A histidine flanked by a methionine and a tyrosine, on a short strand near the C-terminus, is a distinctive feature of this target, an HTH LytTR-type domain-containing protein from Eubacteriales. The binder was a 119-residue nanobody.

Target sequence: MTQTSISRRKNTVFFRKDGRIILLDIHDIIYIEHHSRTIFLHTVRGVFLIPYMTLCAIHERLGNDFLCQCHKSYLVNPIYVEQFIRSRNVIILKNYFGNVSVGRHYRKSFLENMHYN

Starting nanobody: QVQLAETGGGLVQPGGARTLSCAASESIEDMFAMGWYRQAPGKPRELVAEIFSSGYKRYGDSLKGRFTISRDNAANTVNLQMNNLAPEDTALYYCNAFVAVDGKFYFYWGQGTQVTVSS

Co-folded model of the target and the binder:
């Protein structure tokens, strides 16, 4: 049986798989994607998979101090947001890390949590 | 409300060095991250360096090794040491601060300081 778990202490994320532990810094996490009952943790060090975890569960485990939900299937780290394209409901990520969709039901709350000066 | 003031820009010869300083109106110990971005005319703004409250640092891909970011808590500044400057480093350099409070995310920018490397 594959055992996969994730936890956080301060700014360190502990990703555990089959007795191995990988230490990640929360600042390395770019965005989190959920599909096919699997969490895809997109980081500057690669993608880490956590099967059978919901978006709500990983958000609770990692905390809301650096992740903002922008879609039913996405959490984004706001420090990686380069641009939001209103006509397409798409976030462009910094450093060519790709794009993340913004769900229509999440658009207002996402924008209200982002305070640019 | 956080106000940021950059200093240290100016004209420099190729191969030269320069230190930029960003003074903050609030304690830098309360900020999740502070950093430096730069923008040359006609180009998008790009990351130069960031330093997080944890002490974690990151740098733009092509800048690693020549630039060093640091905090000075006594002076309440974040500093960027730039070495071996080249004409392609010519840009307006902006200080930035990131504060996260109660699930809300605040981004503050300075007015920028110009660094010009003569060709």
């Amino acid at each position: 049986m594959t055992q996969t778990s994730i936890s956080r202490r301060k700014n360190t994320v502990f990703f555990r798989k089959d007795g191995r532990i990988i230490l990640l810094d929360i600042h390395d996490i770019i965005y989190i994607e959920h599909h096919s009952r699997t969490i895809f943790l997109h980081t500057v060090r690669g993608v880490f998979l956590i099967p059978y975890m919901t978006l709500c569960a990983i958000h609770e485990r990692l905390g809301n101090d650096f992740l903002c939900q922008c879609h039913k299937s996405y959490l984004v780290n706001p420090i990686y947001v380069e641009q939001f394209i209103r006509s397409r409901n798409v976030i462009i990520l910094k450093n060519y890390f790709g794009n993340v969709s913004v769900g229509r039901h999440y658009r207002k709350s996402f924008l209200e949590n982002m305070h640019y000066n | 409300q956080v106000q940021l003031a950059e200093t240290g820009g100016g004209l420099v010869q190729p191969g030269g060095a320069r230190t930029l300083s960003c003074a903050a109106s609030e304690s830098i110990e309360d900020m999740f991250a502070m950093g430096w971005y730069r923008q040359a005319p006609g180009k998008p703004r790009e990351l130069v360096a960031e330093i997080f409250s944890s002490g974690y640092k990151r740098y733009g891909d092509s800048l690693k090794g020549r630039f060093t970011i640091s905090r000075d808590n006594a002076a309440n500044t974040v500093n960027l040491q730039m070495n071996n400057l080249a004409p392609e480093d010519t840009a307006l350099y902006y200080c930035n601060a990131f504060v996260a409070v109660d699930g809300k995310f605040y981004f503050y920018w300075g007015q920028g300081t110009q660094v010009t490397v003569s060709s």

All structures and binding effects described here were computed, and none was measured in a laboratory. Residues are numbered sequentially along each chain, without an antibody numbering scheme. Each variant carried two binder edits and was compared with the baseline, meaning the best design up to that point. The first baseline was the starting nanobody, which could not be placed reliably on the target.

## Variant 1

F52->L in CDR2 removed an aromatic ring, and A100->L in CDR3 added bulk. Neither original residue had dependable contacts. The binder with these edits was predicted to underperform the baseline. It also lacked a reliable pose, so no contact could explain the decline.

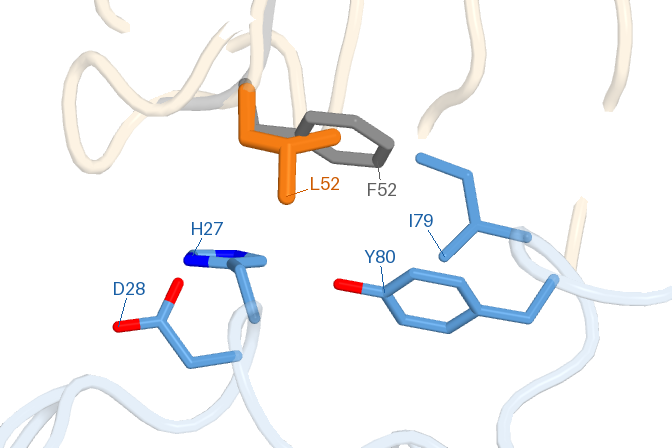
F52->L near target H27, D28, I79 and Y80, with the old binder laid onto the new pose, the old side chain gray, the new one orange and target residues blue. Here and below, any dashes link polar atoms that lie close in one sampled model; the text follows the consensus of the predictions, so the two can differ.

## Variant 2

A33->F put a ring into CDR1, and Y106->D replaced a CDR3 ring with an acid, again at positions without known partners. Given these edits, the variant was expected to fall short of the baseline in binding. Its placement remained uncertain, leaving the cause unknown.

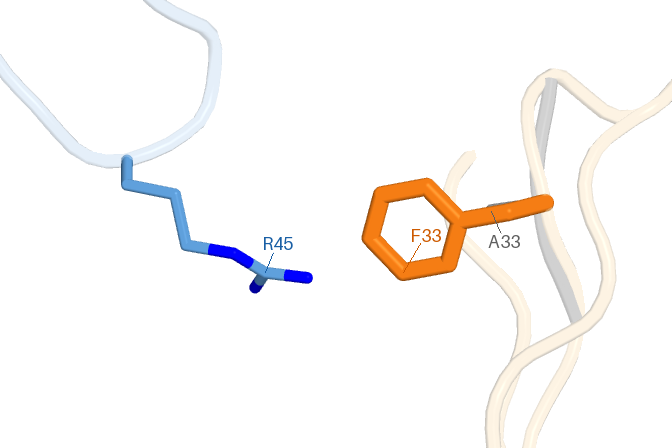
A33->F near target R45, with the old binder laid onto the new pose.

## Variant 3

F105->Y added a hydroxyl and Y108->Q traded a ring for an amide, at CDR3 positions with no established contacts. The pair was likely detrimental to predicted binding. No trustworthy pose emerged to show why, and the starting nanobody remained the baseline.

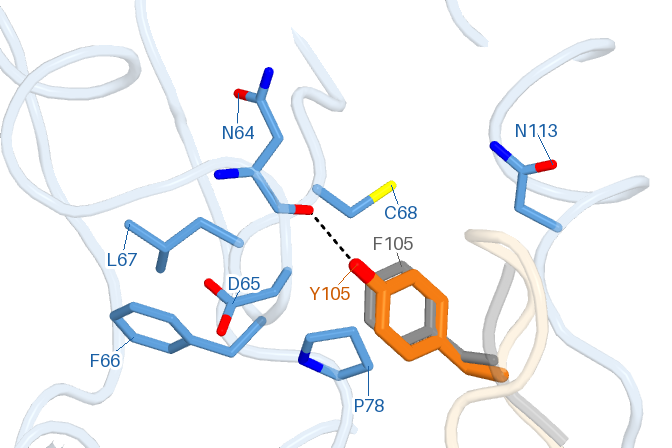
F105->Y among target N64, D65, F66, L67, C68, P78 and N113.

## Variant 4

F98->M and A100->S changed two more CDR3 residues that had no defined partners. The binder with these edits was predicted to outbind the baseline, and both were carried forward.

An interface could now be read. Binder M98 rested against target I79, while binder S100 lay against target D65 and hydrogen-bonded to its backbone. Flexible methionine may have fitted the hydrophobic surface more easily than a rigid ring, and serine supplied a hydroxyl that alanine lacks. Their shares of the gain could not be separated.

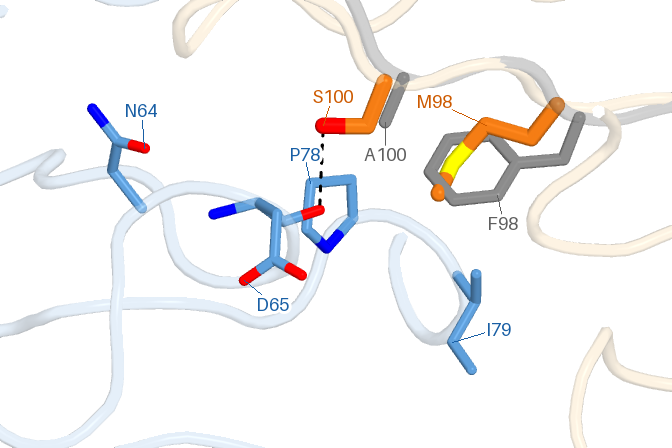
F98->M and A100->S beside target N64, D65, P78 and I79.

## Variant 5

R58->F replaced a CDR2 arginine that leaned on and hydrogen-bonded to target Y80. S100->V replaced the serine bonded to the target D65 backbone. Given these edits, the variant was expected to fall far short of the baseline in binding.

The pose became unreliable again. Neither new side chain can form the old hydrogen bonds, which may have helped fix the binder's orientation.

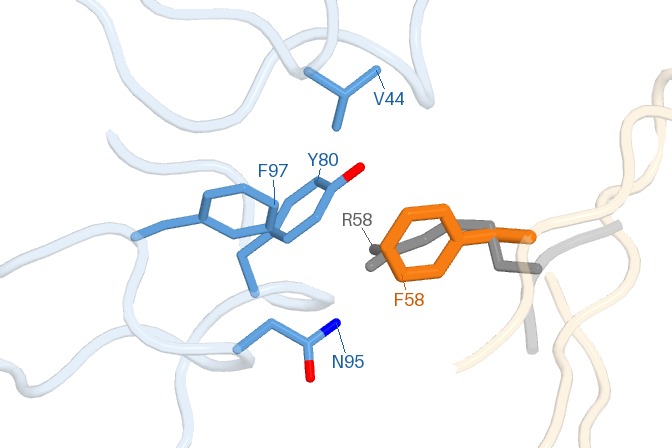
R58->F near target V44, Y80, N95 and F97.

## Variant 6

F32->H altered a CDR1 ring that touched target I26, H27, F66 and I79. F107->L altered a CDR3 ring that touched target P78, M114 and Y116, while its backbone paired with target H115 and N117. Together they were likely about neutral for predicted binding, and the baseline stayed.

Binder H32 kept F66 and made hydrogen bonds involving target H27 and the D65 backbone. Binder L107 retained Y116 and the backbone pairing. Elsewhere, binder S53 bonded to target H27 and binder M98 reached target P78. These gains may have offset the lost ring packing.

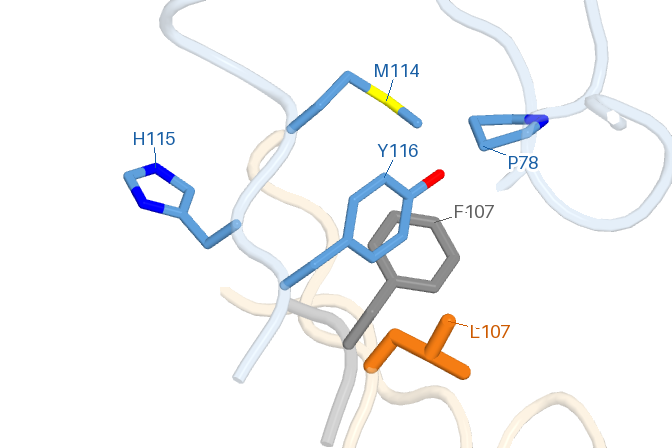
F107->L beside target P78, M114, H115 and Y116.

## Variant 7

F32->N put a small amide in place of the ring touching target I26, H27, F66 and I79. S53->G removed a CDR2 side chain that only grazed target N11 and H27. The binder with these edits was predicted to outbind the baseline, and it became the new one.

Binder N32 touched only target H27, which G53 still brushed. Binder F52 moved from H27 onto target Y80, and binder S54 settled against target D25 and bonded to D28. Binder Y37 lost a hydrogen bond to target K94, and binder R58 its packing on Y80. Less bulk may have let CDR2 seat differently.

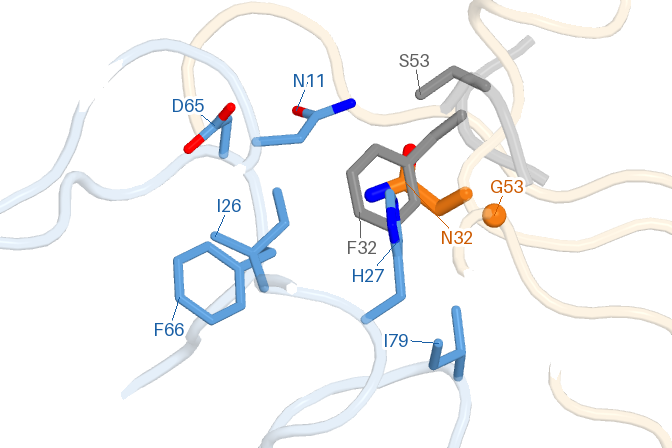
F32->N and S53->G with target N11, I26, H27, D65, F66 and I79.

## Variant 8

Y56->Q replaced a CDR2 tyrosine that touched target V44 and bonded to N95. F107->L returned, replacing a ring against target M114 and Y116 at a position whose backbone bonded to H115 and N117. Given these edits, the variant was expected to surpass the baseline in binding, and both were kept.

Binder Q56 hydrogen-bonded to target D28 and Y80, a role suited to an amide that both donates and accepts. Binder L107 kept H115 and Y116, and binder M98 now reached Y116 too. The glutamine's new bonds were a plausible cause, though neither edit was tested alone.

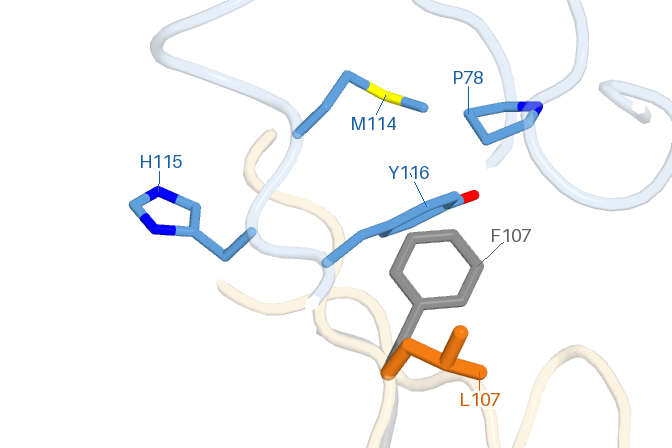
F107->L next to target P78, M114, H115 and Y116.

## Variant 9

K104->V shortened a CDR3 residue lying against target H115. F105->M removed a ring that contacted target D65, F66, C68, P78 and M114, at a position whose backbone paired with N113 and H115. These edits were likely very detrimental to predicted binding.

No dependable pose survived. Methionine may have been a poor substitute for a flat ring bridging so much of the site, although the loss of lysine could also have mattered.

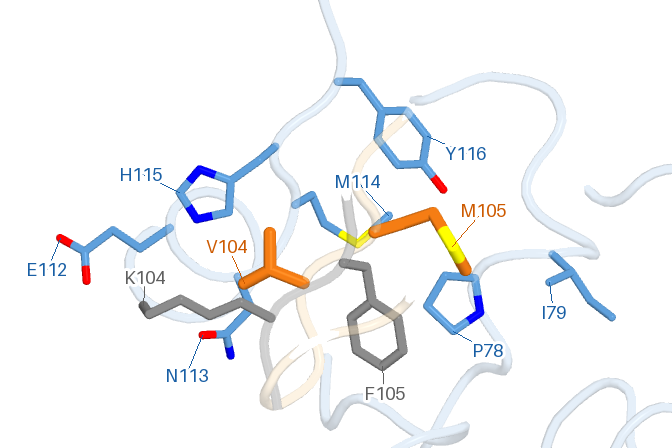
F105->M and K104->V with target P78, I79 and E112 through Y116, the variant laid onto the earlier design's pose.

## Variant 10

Y106->H changed a CDR3 ring resting on target H115. L107->A trimmed the residue that touched target Y116 and paired with the H115 backbone. The binder with these edits was predicted to underperform the baseline.

Both positions kept their partners, while binder F105 lost target C68. Smaller side chains may have covered the strand less fully, but the contacts explained little.

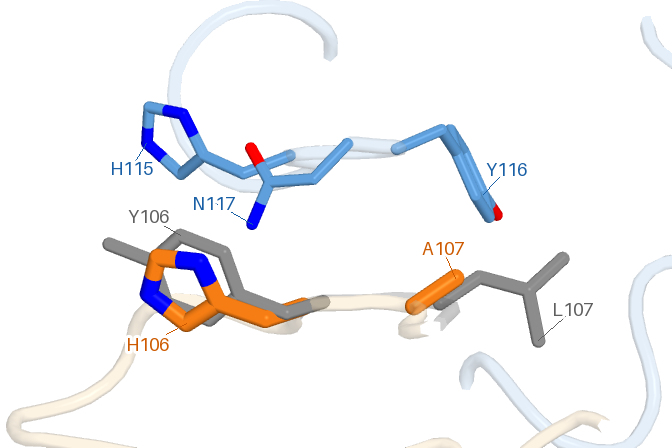
L107->A and Y106->H along target H115, Y116 and N117.

## Variant 11

G53->S restored serine where glycine had skimmed target H27, and Q56->A removed the amide bonded to target D28 and Y80. Given these edits, the variant was expected to fall far short of the baseline in binding.

The pose shifted, leaving binder S53 and A56 just brushing target N11 and D25, respectively. Binder F52 lost target Y80, and binder N32 lost target F66 and a bond it had by then formed to the D65 backbone. New bonds from binder Y37 and R58 apparently could not compensate. The amide, the glycine or both probably helped seat CDR2.

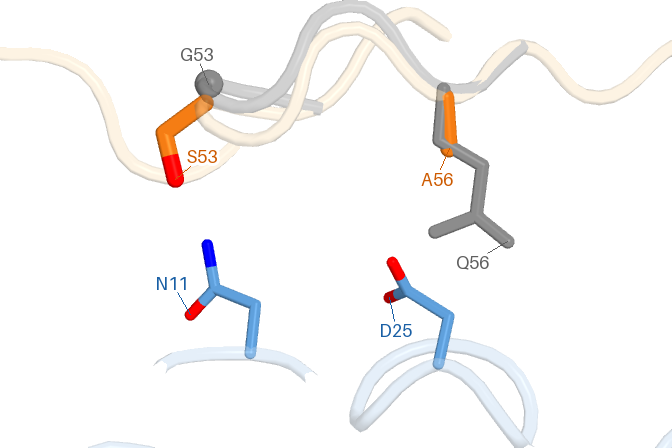
Q56->A and G53->S near target N11 and D25, with the old binder laid onto the new pose.

## Variant 12

F52->W enlarged the CDR2 ring lying on target I79 and Y80. S54->G removed a side chain from a residue that touched target D25 and H27 and bonded to D28. The pair was likely very detrimental to predicted binding.

Binder W52 kept I79 but exchanged Y80 for H27, and G54 only grazed target N11. Binder N32 lost its bond to target D65, and binder R58 left target K94, though other residues gained contacts with K94 and N117. The larger ring may have fitted poorly just as the serine's support disappeared.

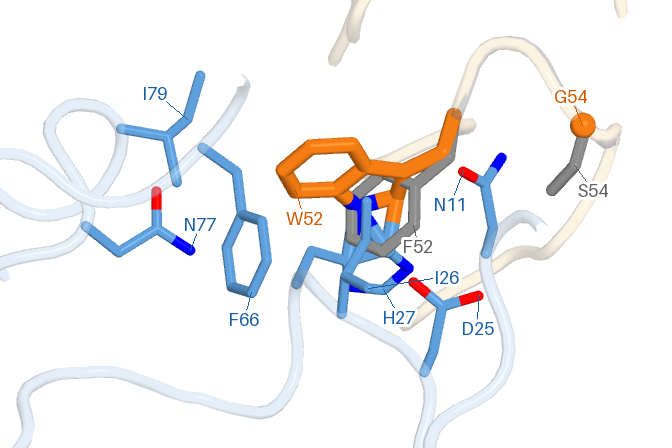
F52->W and S54->G with target N11, D25, I26, H27, F66, N77 and I79, the old binder laid onto the new pose.

## Variant 13

A33->L enlarged a CDR1 residue touching target I79. V99->T added a hydroxyl at a CDR3 position without a persistent target partner. The binder with these edits was predicted to outbind the baseline, and both were carried forward.

Binder L33 still touched I79, and T99 still had no lasting partner. Leucine may have covered the hydrophobic isoleucine better than alanine did, but the unchanged contacts could not settle this.

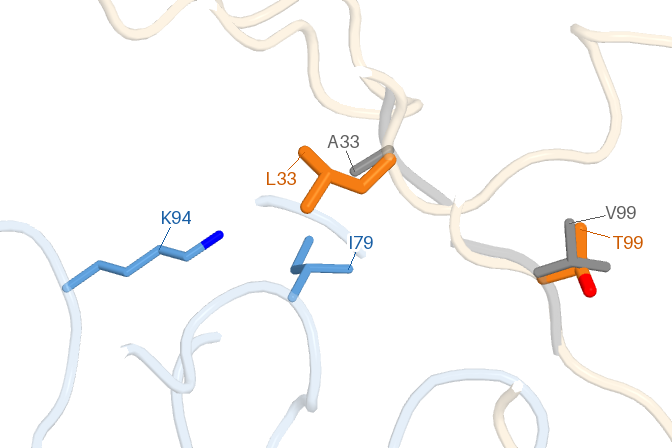
A33->L and V99->T near target I79 and K94.

## Variant 14

S100->K replaced the CDR3 serine bonded to the target D65 backbone. G103->S added a side chain where the loop skimmed target N64 and N113. Given these edits, the variant was expected to fall far short of the baseline in binding.

Binder K100 touched D65 without the hydrogen bond or a salt bridge, and S103 only brushed N113. The pose shifted: binder R45 paired with target E82, but binder N32, E50 and F52 lost their links to target D65, K94 and Y80, respectively. As in variant 5, a short hydroxyl seemed to suit position 100, even beside an acid.

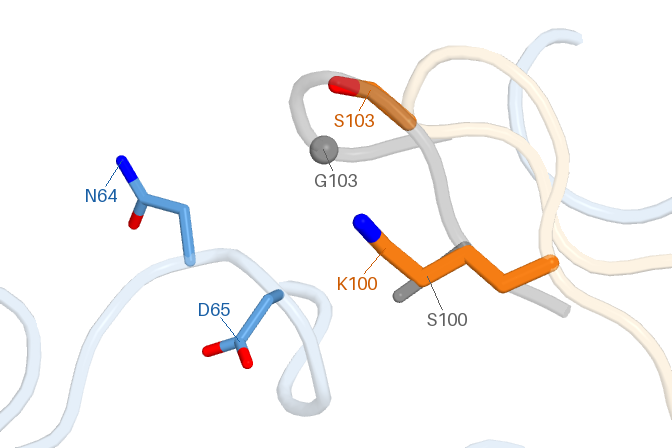
S100->K and G103->S beside target N64 and D65.

## Variant 15

F52->S removed the ring from target I79 and Y80. S54->I enlarged a residue that touched target D25 and H27 and now bonded to H27 through the backbone. These edits were likely very detrimental to predicted binding.

Binder S52 scarcely reached I79, and I54 kept its neighbours without the hydrogen bond. Binder M98 lost target Y116, while binder L107 gained backbone pairing with target N117. Serine probably left the hydrophobic surface uncovered, and isoleucine may have suited its polar surroundings poorly.

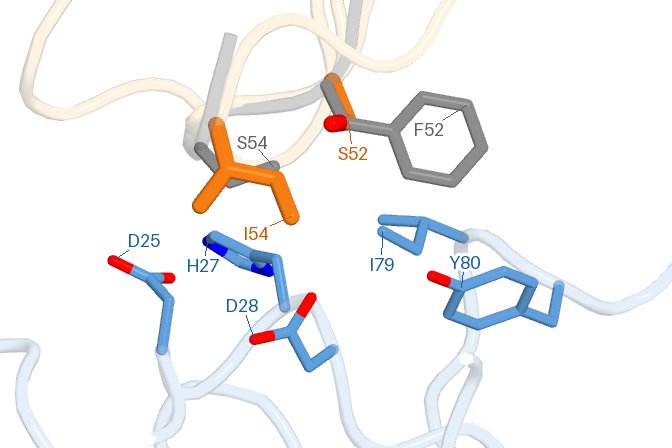
S54->I and F52->S with target D25, H27, D28, I79 and Y80.

## Variant 16

E50->Q neutralized a CDR2 residue in a salt bridge with target K94. G53->K placed a long, charged side chain where glycine grazed target H27. The binder with these edits was predicted to underperform the baseline by a wide margin.

Binder Q50 only skimmed target I79, and K53 found no stable partner. In the shifted pose, binder F52 left I79 and Y80 for H27, and binder N32 lost target D65, although binder R58 paired with target D28. Losing the K94 bridge, adding bulk at position 53, or both may have displaced CDR2.

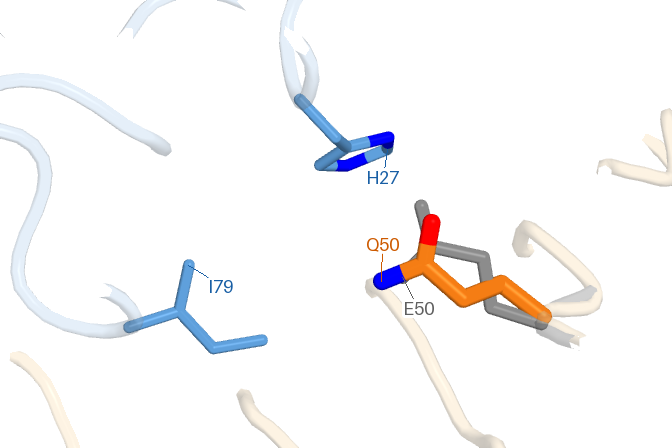
E50->Q near target H27 and I79, with the old binder laid onto the new pose.

## What the target wants

The best design was variant 13, carrying F32->N, A33->L, S53->G, Y56->Q, F98->M, V99->T, A100->S and F107->L. It had a confidently modelled interface and was predicted to bind far better than the start.

Final nanobody: QVQLAETGGGLVQPGGARTLSCAASESIEDMNLMGWYRQAPGKPRELVAEIFGSGQKRYGDSLKGRFTISRDNAANTVNLQMNNLAPEDTALYYCNAMTSVDGKFYLYWGQGTQVTVSS

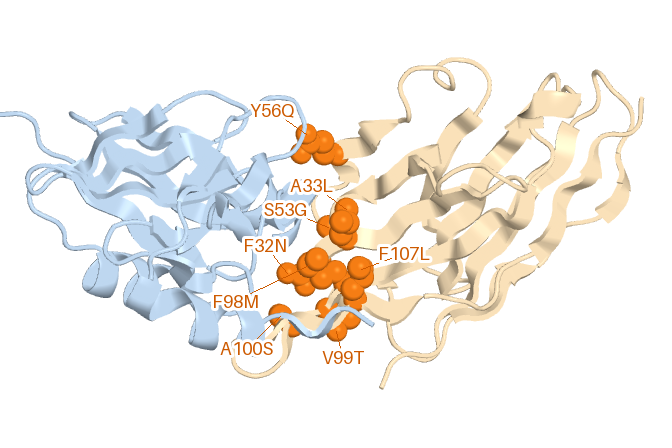
The final complex, with the target pale blue, the binder pale orange and side chains that differ from the start as orange spheres.

The predictions favored a hydrophobic centre, with binder L33, F52 and M98 around target I79, and F52 also covering Y80. They favored CDR3 pairing with the backbone of target N113 and H115, with binder F105 spanning target D65 through C68, P78 and M114. Binder K104 and Y106 lay against target H115, and binder L107 against Y116.

At the rim, they favored compact polar residues: binder N32 and S100 for the target D65 backbone, S54 beside target D25 and H27, and Q56 for target D28 and Y80, with glycine at binder position 53. Charges were matched by binder E50 with target K94 and binder R58 with target E82, although R58 also lay close to the like-charged K94.

Because edits came in pairs, each preference remained an inference. The predictions argued against replacing binder F52 or F105, enlarging binder positions 53, 54 or 100, trimming position 107 to alanine, and removing the charge or hydrogen-bonding groups at positions 50, 56 and 58.